Scientist: The target is the Ribonucleases P/MRP subunit Pop8-like domain-containing protein from Allomyces macrogynus, and the binder is a nanobody, numbered sequentially along the chain shown.

Target sequence: MALAVTVNAANQGTYLNIKLSRPLELLELRQLIHAAATDSLGVLGGAINVDILKFRGDMAVLRIPSDHAQQLWAALSMVTSFQDTPIKIVATARDSLLLGLSAAEPIQV

Starting nanobody, the first parent sequence: DVQLVESGGGLVQPGGSLRLSCAASESISSIKLMAWYRQGPGEQRELVAVINTAGNTFYADSVKGRFTISRDNAKNMVYLLMSNLRPEDTAVYYCNRLSLGPWGQGTQVTVSS

This is the structural model for those sequences.
């Protein structure tokens, strides 16, 4: 579905669906995202503003600033453990126009 | 920061293959994520592929199934095997750590009939 909606990755941020191989609590998901960003991009990477728009146990929707989206998408996709326990993350890009996500408020932590 | 020198680019016909090399001036064994980027004419530099120390990889959708990134920590080398090349793969290719250290000169890949 690439037709009129190729805009989502470039215009307002990149939206990722993530699926975790096991459920996490919201704070744990925030910690995992921070760790992946820091490990791959250094301390400045940890300062990237990642919005969690939806989260249910093992599934989440993230909004990432477009300037860092490819790098963070790669970093999240390559996570193999969290807190010394194996975990896998499947991350796929989403079209914000099809899901109404561009105006969504992030979940607070 | 590590110095990185890209090589192996050239002119190739559509459907062809090339193997790019990236030589590092010092050990890359501690660099968790090494990557290839590319920049086409008039475009911004984009991520192509990433590899971690364990050999796990990530590819941009535009190259998935056609490109293979690899690393040889003992030789301080990173490689990009490009197969089934298309005109849109024409770009200057750069290696770097994912977190972006200093850029090298890159290596030009031109896919043209």
């Amino acid at each position: 579905m690439a037709l009129a909606v190729t805009v989502n990755a470039a215009n307002q941020g990149t939206y990722l669906n993530i699926k975790l191989s096991r459920p996490l609590e919201l704070l744990e998901l925030r910690q995992l995202i921070h760790a992946a960003a820091t490990d791959s991009l250094g301390v400045l990477g940890g300062a990237i503003n990642v919005d969690i728009l939806k989260f249910r146990g093992d599934m989440a929707v993230l909004r990432i600033p477009s300037d860092h989206a490819q790098q963070l998408w790669a970093a999240l996709s390559m996570v193999t453990s969290f807190q010394d326990t194996p975990i896998k993350i499947v991350a796929t890009a989403r079209d914000s126009l099809l899901l109404g996500l561009s105006a969504a408020e992030p979940i607070q932590v | 920061d590590v110095q990185l020198v890209e090589s192996g680019g050239g002119l190739v016909q559509p459907g062809g293959s090339l193997r790019l090399s990236c030589a590092a001036s010092e050990s890359i064994s501690s660099i968790k994520l090494m990557a290839w980027y590319r920049q086409g004419p008039g475009e911004q530099r984009e991520l192509v592929a990433v590899i971690n120390t364990a050999g796990n990889t990530f590819y941009a959708d535009s190259v998935k199934g056609r490109f293979t990134i690899s690393r040889d920590n003992a030789k301080n080398m990173v490689y990009l095997l490009m197969s089934n090349l298309r005109p849109e793969d024409t770009a200057v290719y750069y290696c770097n750590r994912l977190s972006l250290g200093p850029w090298g000169q890159g290596t030009q890949v031109t896919v043209s009939s």

Structures and outcomes alike are computed, with binding effects judged from models of the complex and how favorable their interfaces look; nothing here is measured.

Scientist: The first mutant carries two mutations, V50R in CDR2 and S99L in CDR3. How does the pair look for binding?

Colleague: Poor; predicted binding deteriorates badly, so the parent sequence stays. There, the binder's Val50 packs against Met78 of the target, while Ser99 shares a backbone-to-backbone hydrogen bond with Ser40 and touches Leu41. With both mutations, the model finds no placement it trusts. Arginine would bring charge to a greasy contact, which may hurt, but leucine arrives at the same time and the blame can't be divided.

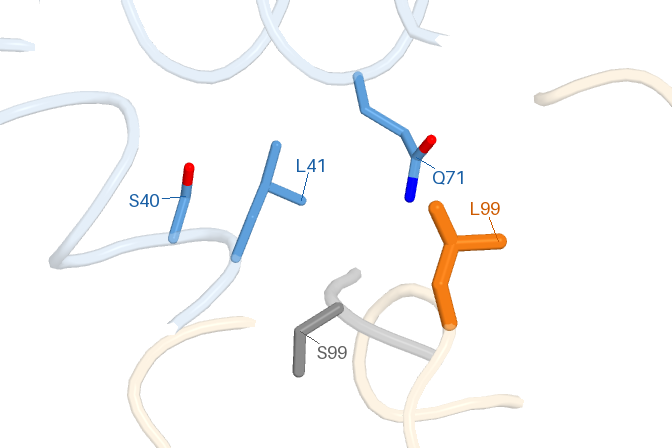
S99L near Ser40, Leu41 and Gln71 of the target, with the old side chain in gray, the new one in orange and the target's residues in blue; the mutant is laid onto the earlier pose. Throughout, dashed lines are the polar contacts of just the one model drawn; the discussion ignores those that don't recur across predictions.

Scientist: Next is another CDR2 double, V50P with F58N. Would you tell me where this mutant stands relative to the parent sequence in terms of binding the target?

Colleague: Ahead of it, by the predictions, and it becomes the new parent sequence. Phe58 had covered Trp73, Ala74, Ser77 and Met78 of the target. Asn58 keeps only Trp73 from that packing but hydrogen-bonds to Ser77. Pro50 leaves Met78 and rests on Trp73 and Ala74. Elsewhere in the binder, Leu47 gains Trp73, Leu98 gains Ala74, and Lys32 packs on Asp39. A polar side chain suits Ser77, plausibly part of the gain, though the two mutations can't be separated.

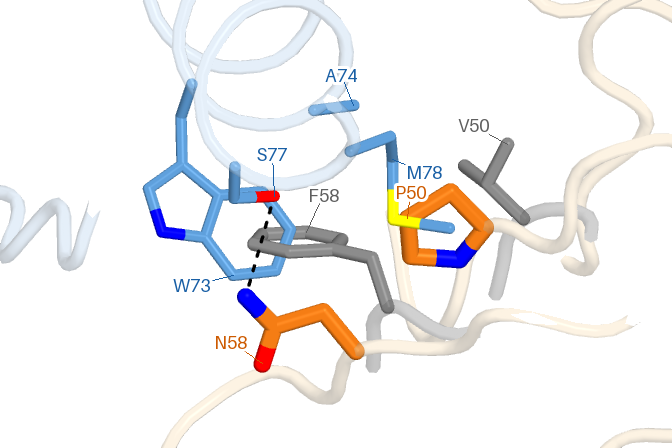
V50P and F58N beside Trp73, Ala74, Ser77 and Met78 of the target.

Scientist: Staying at position 50, what would you expect P50M to do to the strength of binding, if anything?

Colleague: Probably weaken it, and by a lot; the parent sequence is kept. Pro50 sits on the target's Trp73 and Ala74, and with methionine there the model no longer settles on a credible pose. Both side chains are nonpolar, so greasiness isn't the issue. Methionine's greater length and flexibility may be.

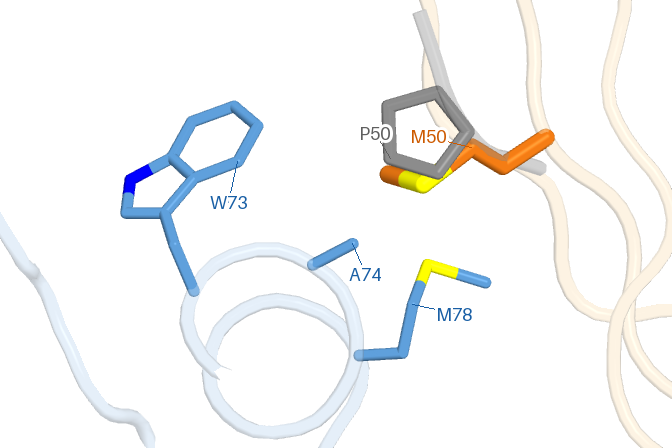
P50M beside Trp73, Ala74 and Met78 of the target.

Scientist: How does N56D, also in CDR2, look for binding?

Colleague: Unremarkable, with predicted binding about unchanged, so the parent sequence stands. Asn56 only grazes Met78 and Thr80 of the target. Asp56 still grazes Met78 but loses Thr80. The mutation adds a negative charge, yet the contact is so light that there is probably little to gain or lose.

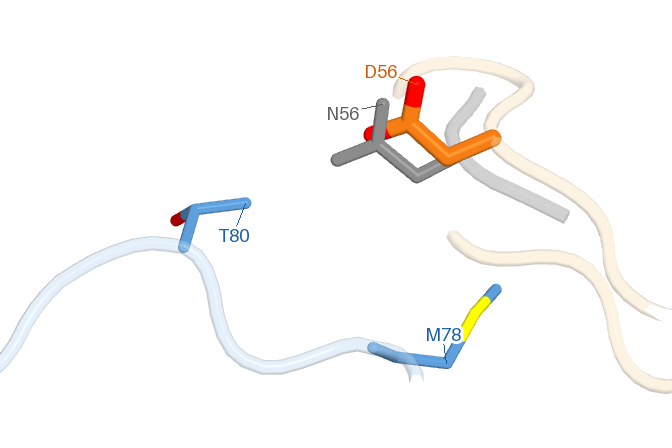
N56D near Met78 and Thr80 of the target.

Scientist: And I51E? Where does that mutant stand relative to the parent sequence?

Colleague: Far behind it, by the predictions, so it is dropped. Ile51 makes only slight contact with the target's Met78, yet once glutamate replaces it the model can't place the nanobody with any confidence. A charge is a poor neighbor for methionine, but so small a contact doesn't really explain so large a loss.

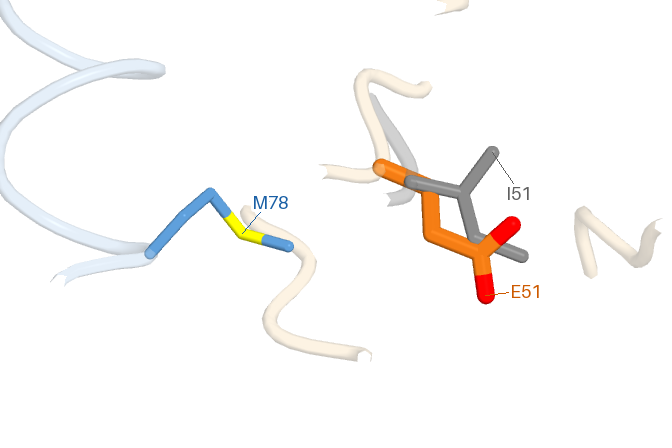
I51E near Met78 of the target, with the mutant laid onto the earlier pose.

Scientist: One residue along, what would you expect N52M to do to binding?

Colleague: Probably nothing much; the parent sequence remains. Asn52 just reaches the target's Met78, whereas Met52 packs against it properly. Two nonpolar side chains meeting should be agreeable, but this extra contact brings no predicted benefit, and the contacts don't say why.

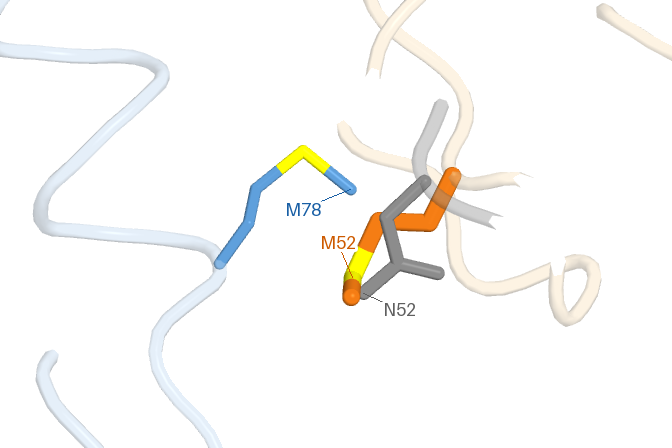
N52M beside Met78 of the target.

Scientist: Moving to CDR3, how does L98V look for binding?

Colleague: Promising: predicted binding improves, and this mutant is the new parent sequence. Leu98 packs on Leu41, Gln71, Ala74 and Ala75 of the target, and its backbone hydrogen-bonds to Gln71. Val98 keeps all of that except Ala75. The binder's Leu33 gains Ala74, while Lys32 gives up its packing on Asp39. Valine is smaller but still nonpolar, so it may simply fit this patch with less crowding.

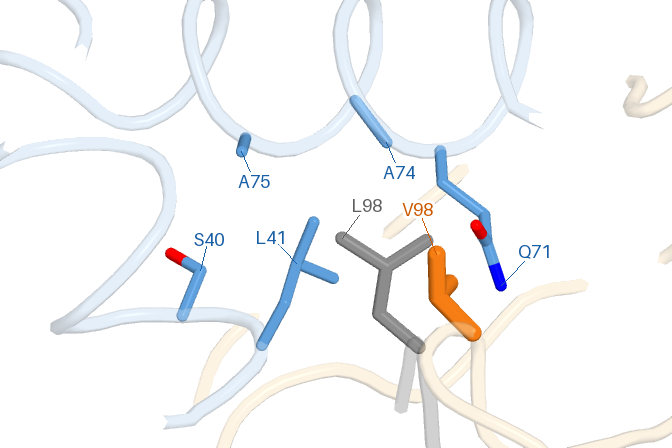
L98V beside Ser40, Leu41, Gln71, Ala74 and Ala75 of the target.

Scientist: Where does Y59M, at the end of CDR2, put the mutant relative to the parent sequence?

Colleague: Well behind, as modelled, so the parent sequence holds. Tyr59 merely brushes the target's Trp73. Met59 keeps no steady contact with the target, and the whole pose shifts. Losing an aromatic ring beside tryptophan might matter, but the original contact is too slight to account for the size of the drop.

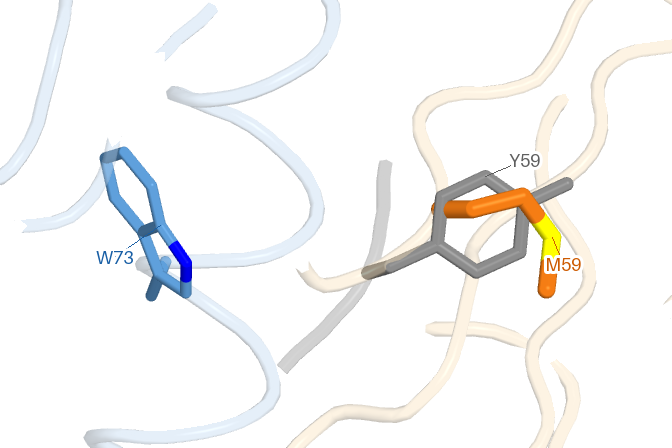
Y59M near Trp73 of the target.

Scientist: At the same position, what would Y59R do to the strength of binding, if anything?

Colleague: Probably nothing; it comes out about level, and the parent sequence is retained. Arg59 brushes Trp73 of the target much as Tyr59 does. So an aromatic ring isn't essential here in the predictions, and a long, charged side chain is tolerated. Why methionine fares so much worse is not visible in the contacts.

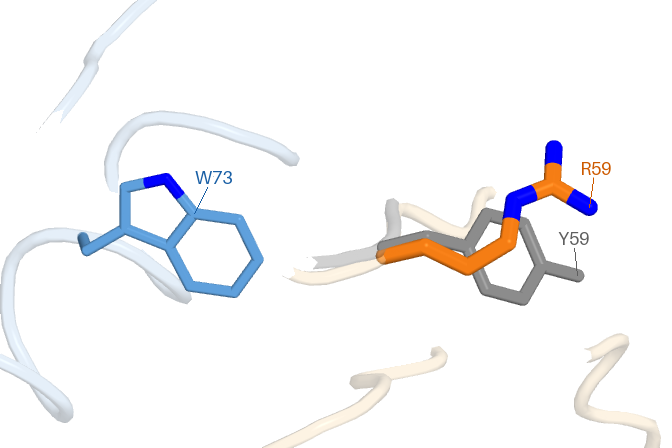
Y59R near Trp73 of the target.

Scientist: Back in CDR3, how does S99G look for binding?

Colleague: Unremarkable, with predicted binding about the same, so nothing is carried forward. In the parent sequence the backbone of Ser99 hydrogen-bonds to the target's Gln71. Gly99 only skims Gln71, and neighboring Val98 loses its own backbone hydrogen bond there too. One would expect those losses to cost something, and the contacts don't show what makes up for them.

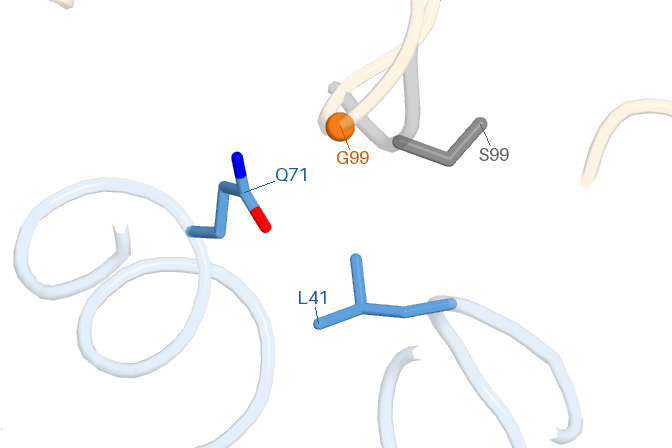
S99G near Leu41 and Gln71 of the target.

Scientist: Position 50 again, this time P50V. Where does the mutant stand relative to the parent sequence?

Colleague: Level with it, according to the predictions, and the parent sequence stays in place. Pro50 now packs on Trp73, Ala74 and Met78 of the target; Val50 keeps the first two and lets go of Met78. Both residues are compact and nonpolar, which probably explains why one can stand in for the other.

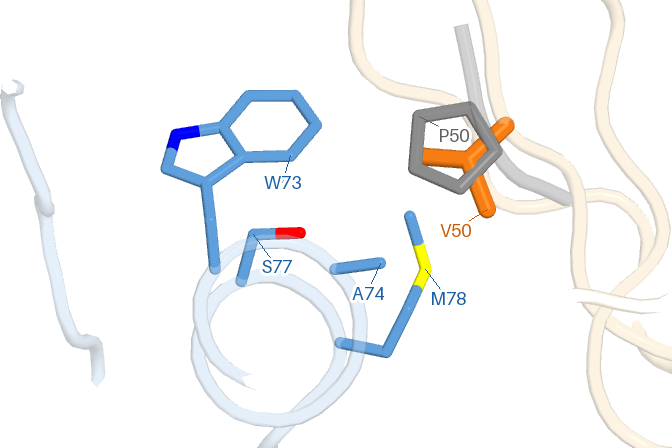
P50V beside Trp73, Ala74, Ser77 and Met78 of the target.

Scientist: What would you expect N56V to do to the strength of binding?

Colleague: Probably strengthen it, and this mutant takes over as the parent sequence. Asn56 only grazes Met78 and Thr80 of the target, while Val56 packs squarely on Met78. A nonpolar side chain is a better partner for methionine than a polar one, which likely helps. Aspartate, tried here earlier, never made that contact.

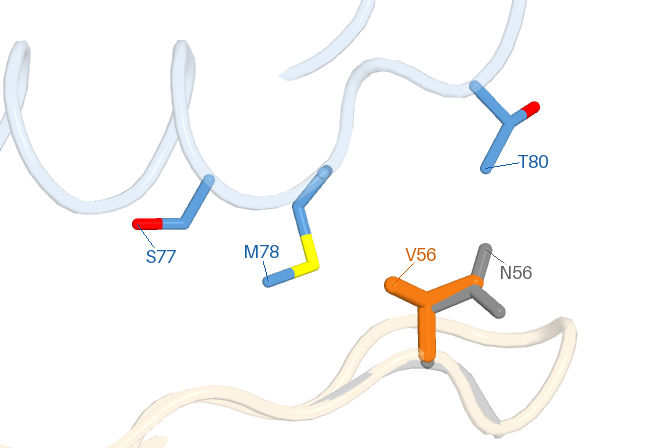
N56V beside Ser77, Met78 and Thr80 of the target.

Scientist: Now a CDR2 double, I51G with N58M. How does it look for binding?

Colleague: Poor; predicted binding falls steeply, and the parent sequence stays. Ile51 lightly touches the target's Met78, while Asn58 packs on Trp73 and Ser77 and hydrogen-bonds to Ser77. With both replaced, no dependable pose emerges. Methionine can't replace asparagine's side-chain hydrogen bond, but position 51 also reacted badly to glutamate, so either mutation could be responsible.

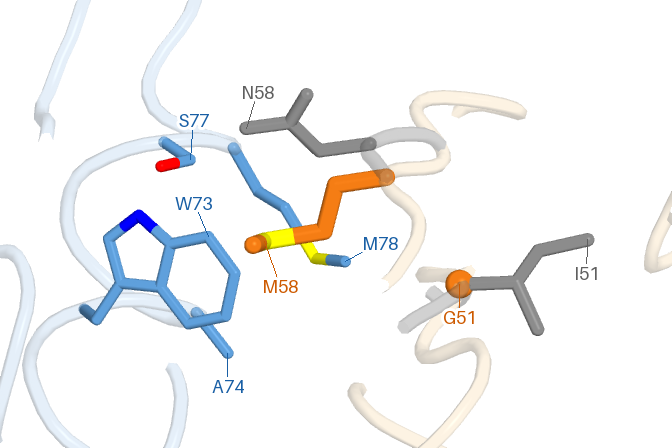
I51G and N58M near Trp73, Ala74, Ser77 and Met78 of the target.

Scientist: V98L restores the original leucine in CDR3, now with Val56 present. Where does that leave the mutant relative to the parent sequence?

Colleague: Far behind, in the predictions, so valine stays. Yet the contacts look no poorer: Leu98 holds Leu41 and Gln71 of the target, keeps the backbone hydrogen bond to Gln71 and adds Ala74, while the binder's Leu33 gains Ser40. The contacts don't explain the loss. It does agree with the earlier swap in favoring valine, perhaps because leucine is bulkier.

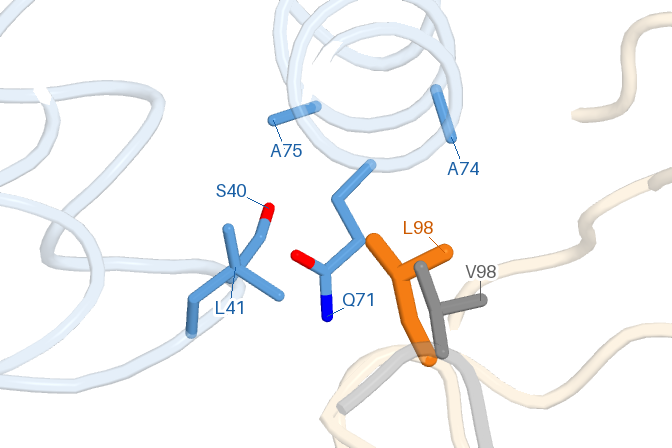
V98L beside Ser40, Leu41, Gln71, Ala74 and Ala75 of the target.

Scientist: Next, L33M in CDR1 together with T57W in CDR2. What would you expect the pair to do to binding?

Colleague: Probably weaken it severely; the parent sequence is unchanged. Met33 keeps Leu33's packing on the target's Ala74 and Met78 and adds Ser40, and Trp57 grazes Met78 just as Thr57 does. The damage shows in the binder's framework, where Arg45 loses a backbone hydrogen bond to Gln70 and Leu47 comes off Trp73. Bulky Trp57 may push things out of place, but the pair can't be untangled.

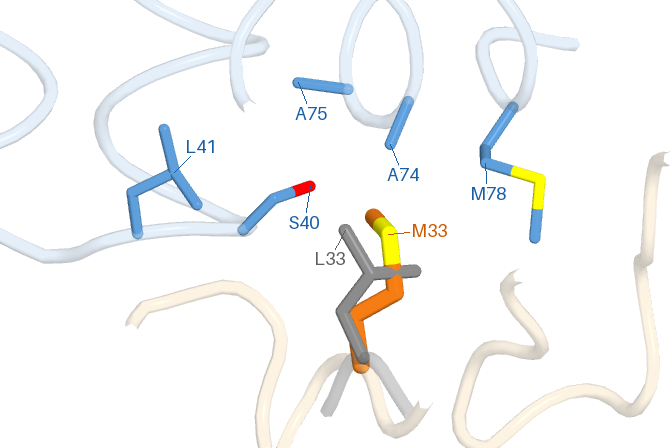
L33M beside Ser40, Leu41, Ala74, Ala75 and Met78 of the target.

Scientist: How does P50N look for binding?

Colleague: Poor; a large predicted loss, and proline is kept. Pro50 packs on Trp73, Ala74 and Met78 of the target, and with Asn50 the model has no reliable pose to offer. A polar side chain is likely a bad match for that mostly nonpolar surface.

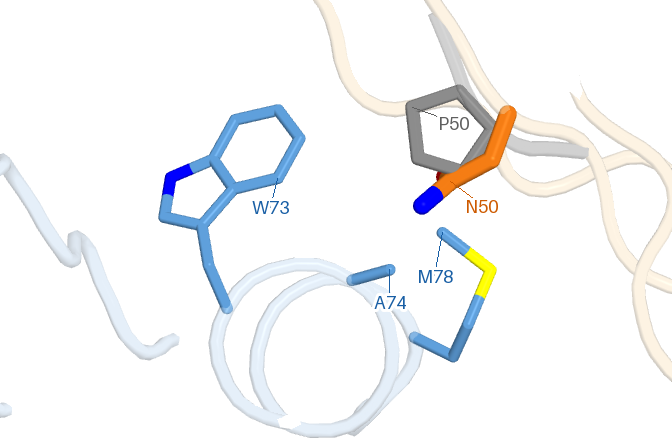
P50N near Trp73, Ala74 and Met78 of the target, with the mutant laid onto the earlier pose.

Scientist: Then N58S with V98S, one mutation in CDR2 and one in CDR3. Where does this mutant stand relative to the parent sequence?

Colleague: Far behind it, as predicted, so it goes no further. Asn58 gives up its place on Trp73 and Ser77 of the target, and Val98 its place on Leu41 and Gln71; the model is left without a convincing pose. Serine is small and polar, so it would fill the nonpolar spot at 98 poorly, though the share owed to each mutation is unknown.

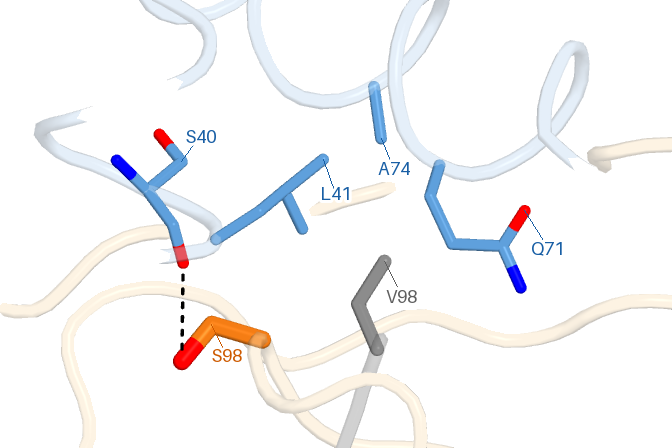
V98S near Ser40, Leu41, Gln71 and Ala74 of the target.

Scientist: And L100G, in CDR3: what would you expect it to do to the strength of binding?

Colleague: Probably strengthen it, and the mutant becomes the parent sequence. Leu100 barely meets the target's Gln71, and Gly100 meets it just as lightly, so little is given up. The binder's Leu33 gains packing on Ser40. Removing a bulky nonpolar side chain that had found no real partner may let the neighboring contacts settle.

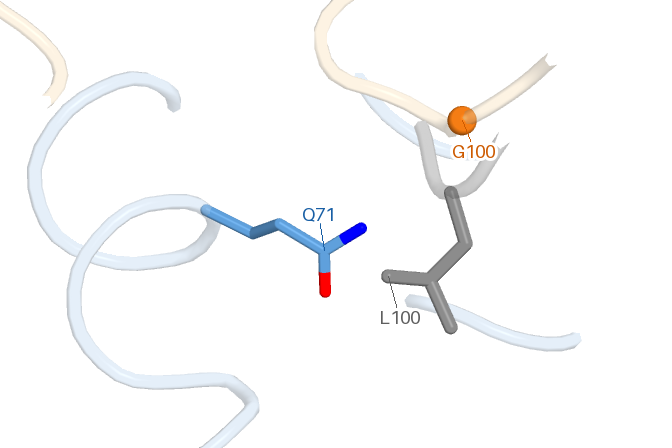
L100G near Gln71 of the target.

Scientist: Which sequence is best overall, then?

Colleague: That last parent sequence, which carries V50P, F58N, L98V, N56V and L100G. It is predicted to bind far better than the starting nanobody, though whether it really binds is unknown.

Final nanobody: DVQLVESGGGLVQPGGSLRLSCAASESISSIKLMAWYRQGPGEQRELVAPINTAGVTNYADSVKGRFTISRDNAKNMVYLLMSNLRPEDTAVYYCNRVSGGPWGQGTQVTVSS

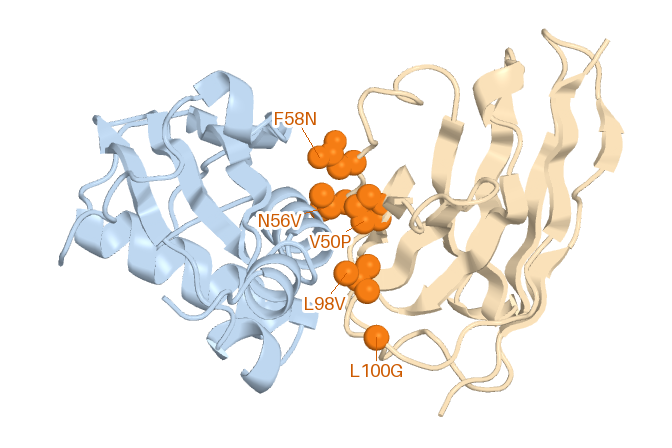
The whole final complex, with the target in pale blue, the binder in pale orange and the side chains that differ from the start as orange spheres.

Scientist: What does this target want from a binder?

Colleague: The predictions favor small, nonpolar side chains over its greasy patch. At 50, facing Trp73, Ala74 and Met78, proline and valine do equally well, while methionine and asparagine fail. At 98, against Leu41, Gln71 and Ala74, valine beats leucine both times they are compared. At 56, valine on Met78 beats asparagine and aspartate.

Polar groups belong where they find partners. Asn58 hydrogen-bonds to Ser77, but it came in alongside Pro50, and its replacements were only tried in pairs, so its own worth is unproven. Lys32 forms a salt bridge with the target's Asp39, a sensible match of charges that was never tested.

Leu33 spans Ser40, Ala74 and Met78, and the framework's Arg45 and Leu47 hold Gln70 through backbone hydrogen bonds, with Leu47 also on Trp73. These look worth keeping, though only Leu33 was varied, and only in a pair.

What to avoid is charge at 51, and probably methionine at 59, even though both positions barely touch the target. Glycine is favored over leucine at 100 and tolerated at 99. More contact isn't always better: methionine at 52 gains packing without predicted benefit, and leucine at 98 keeps its contacts and still loses.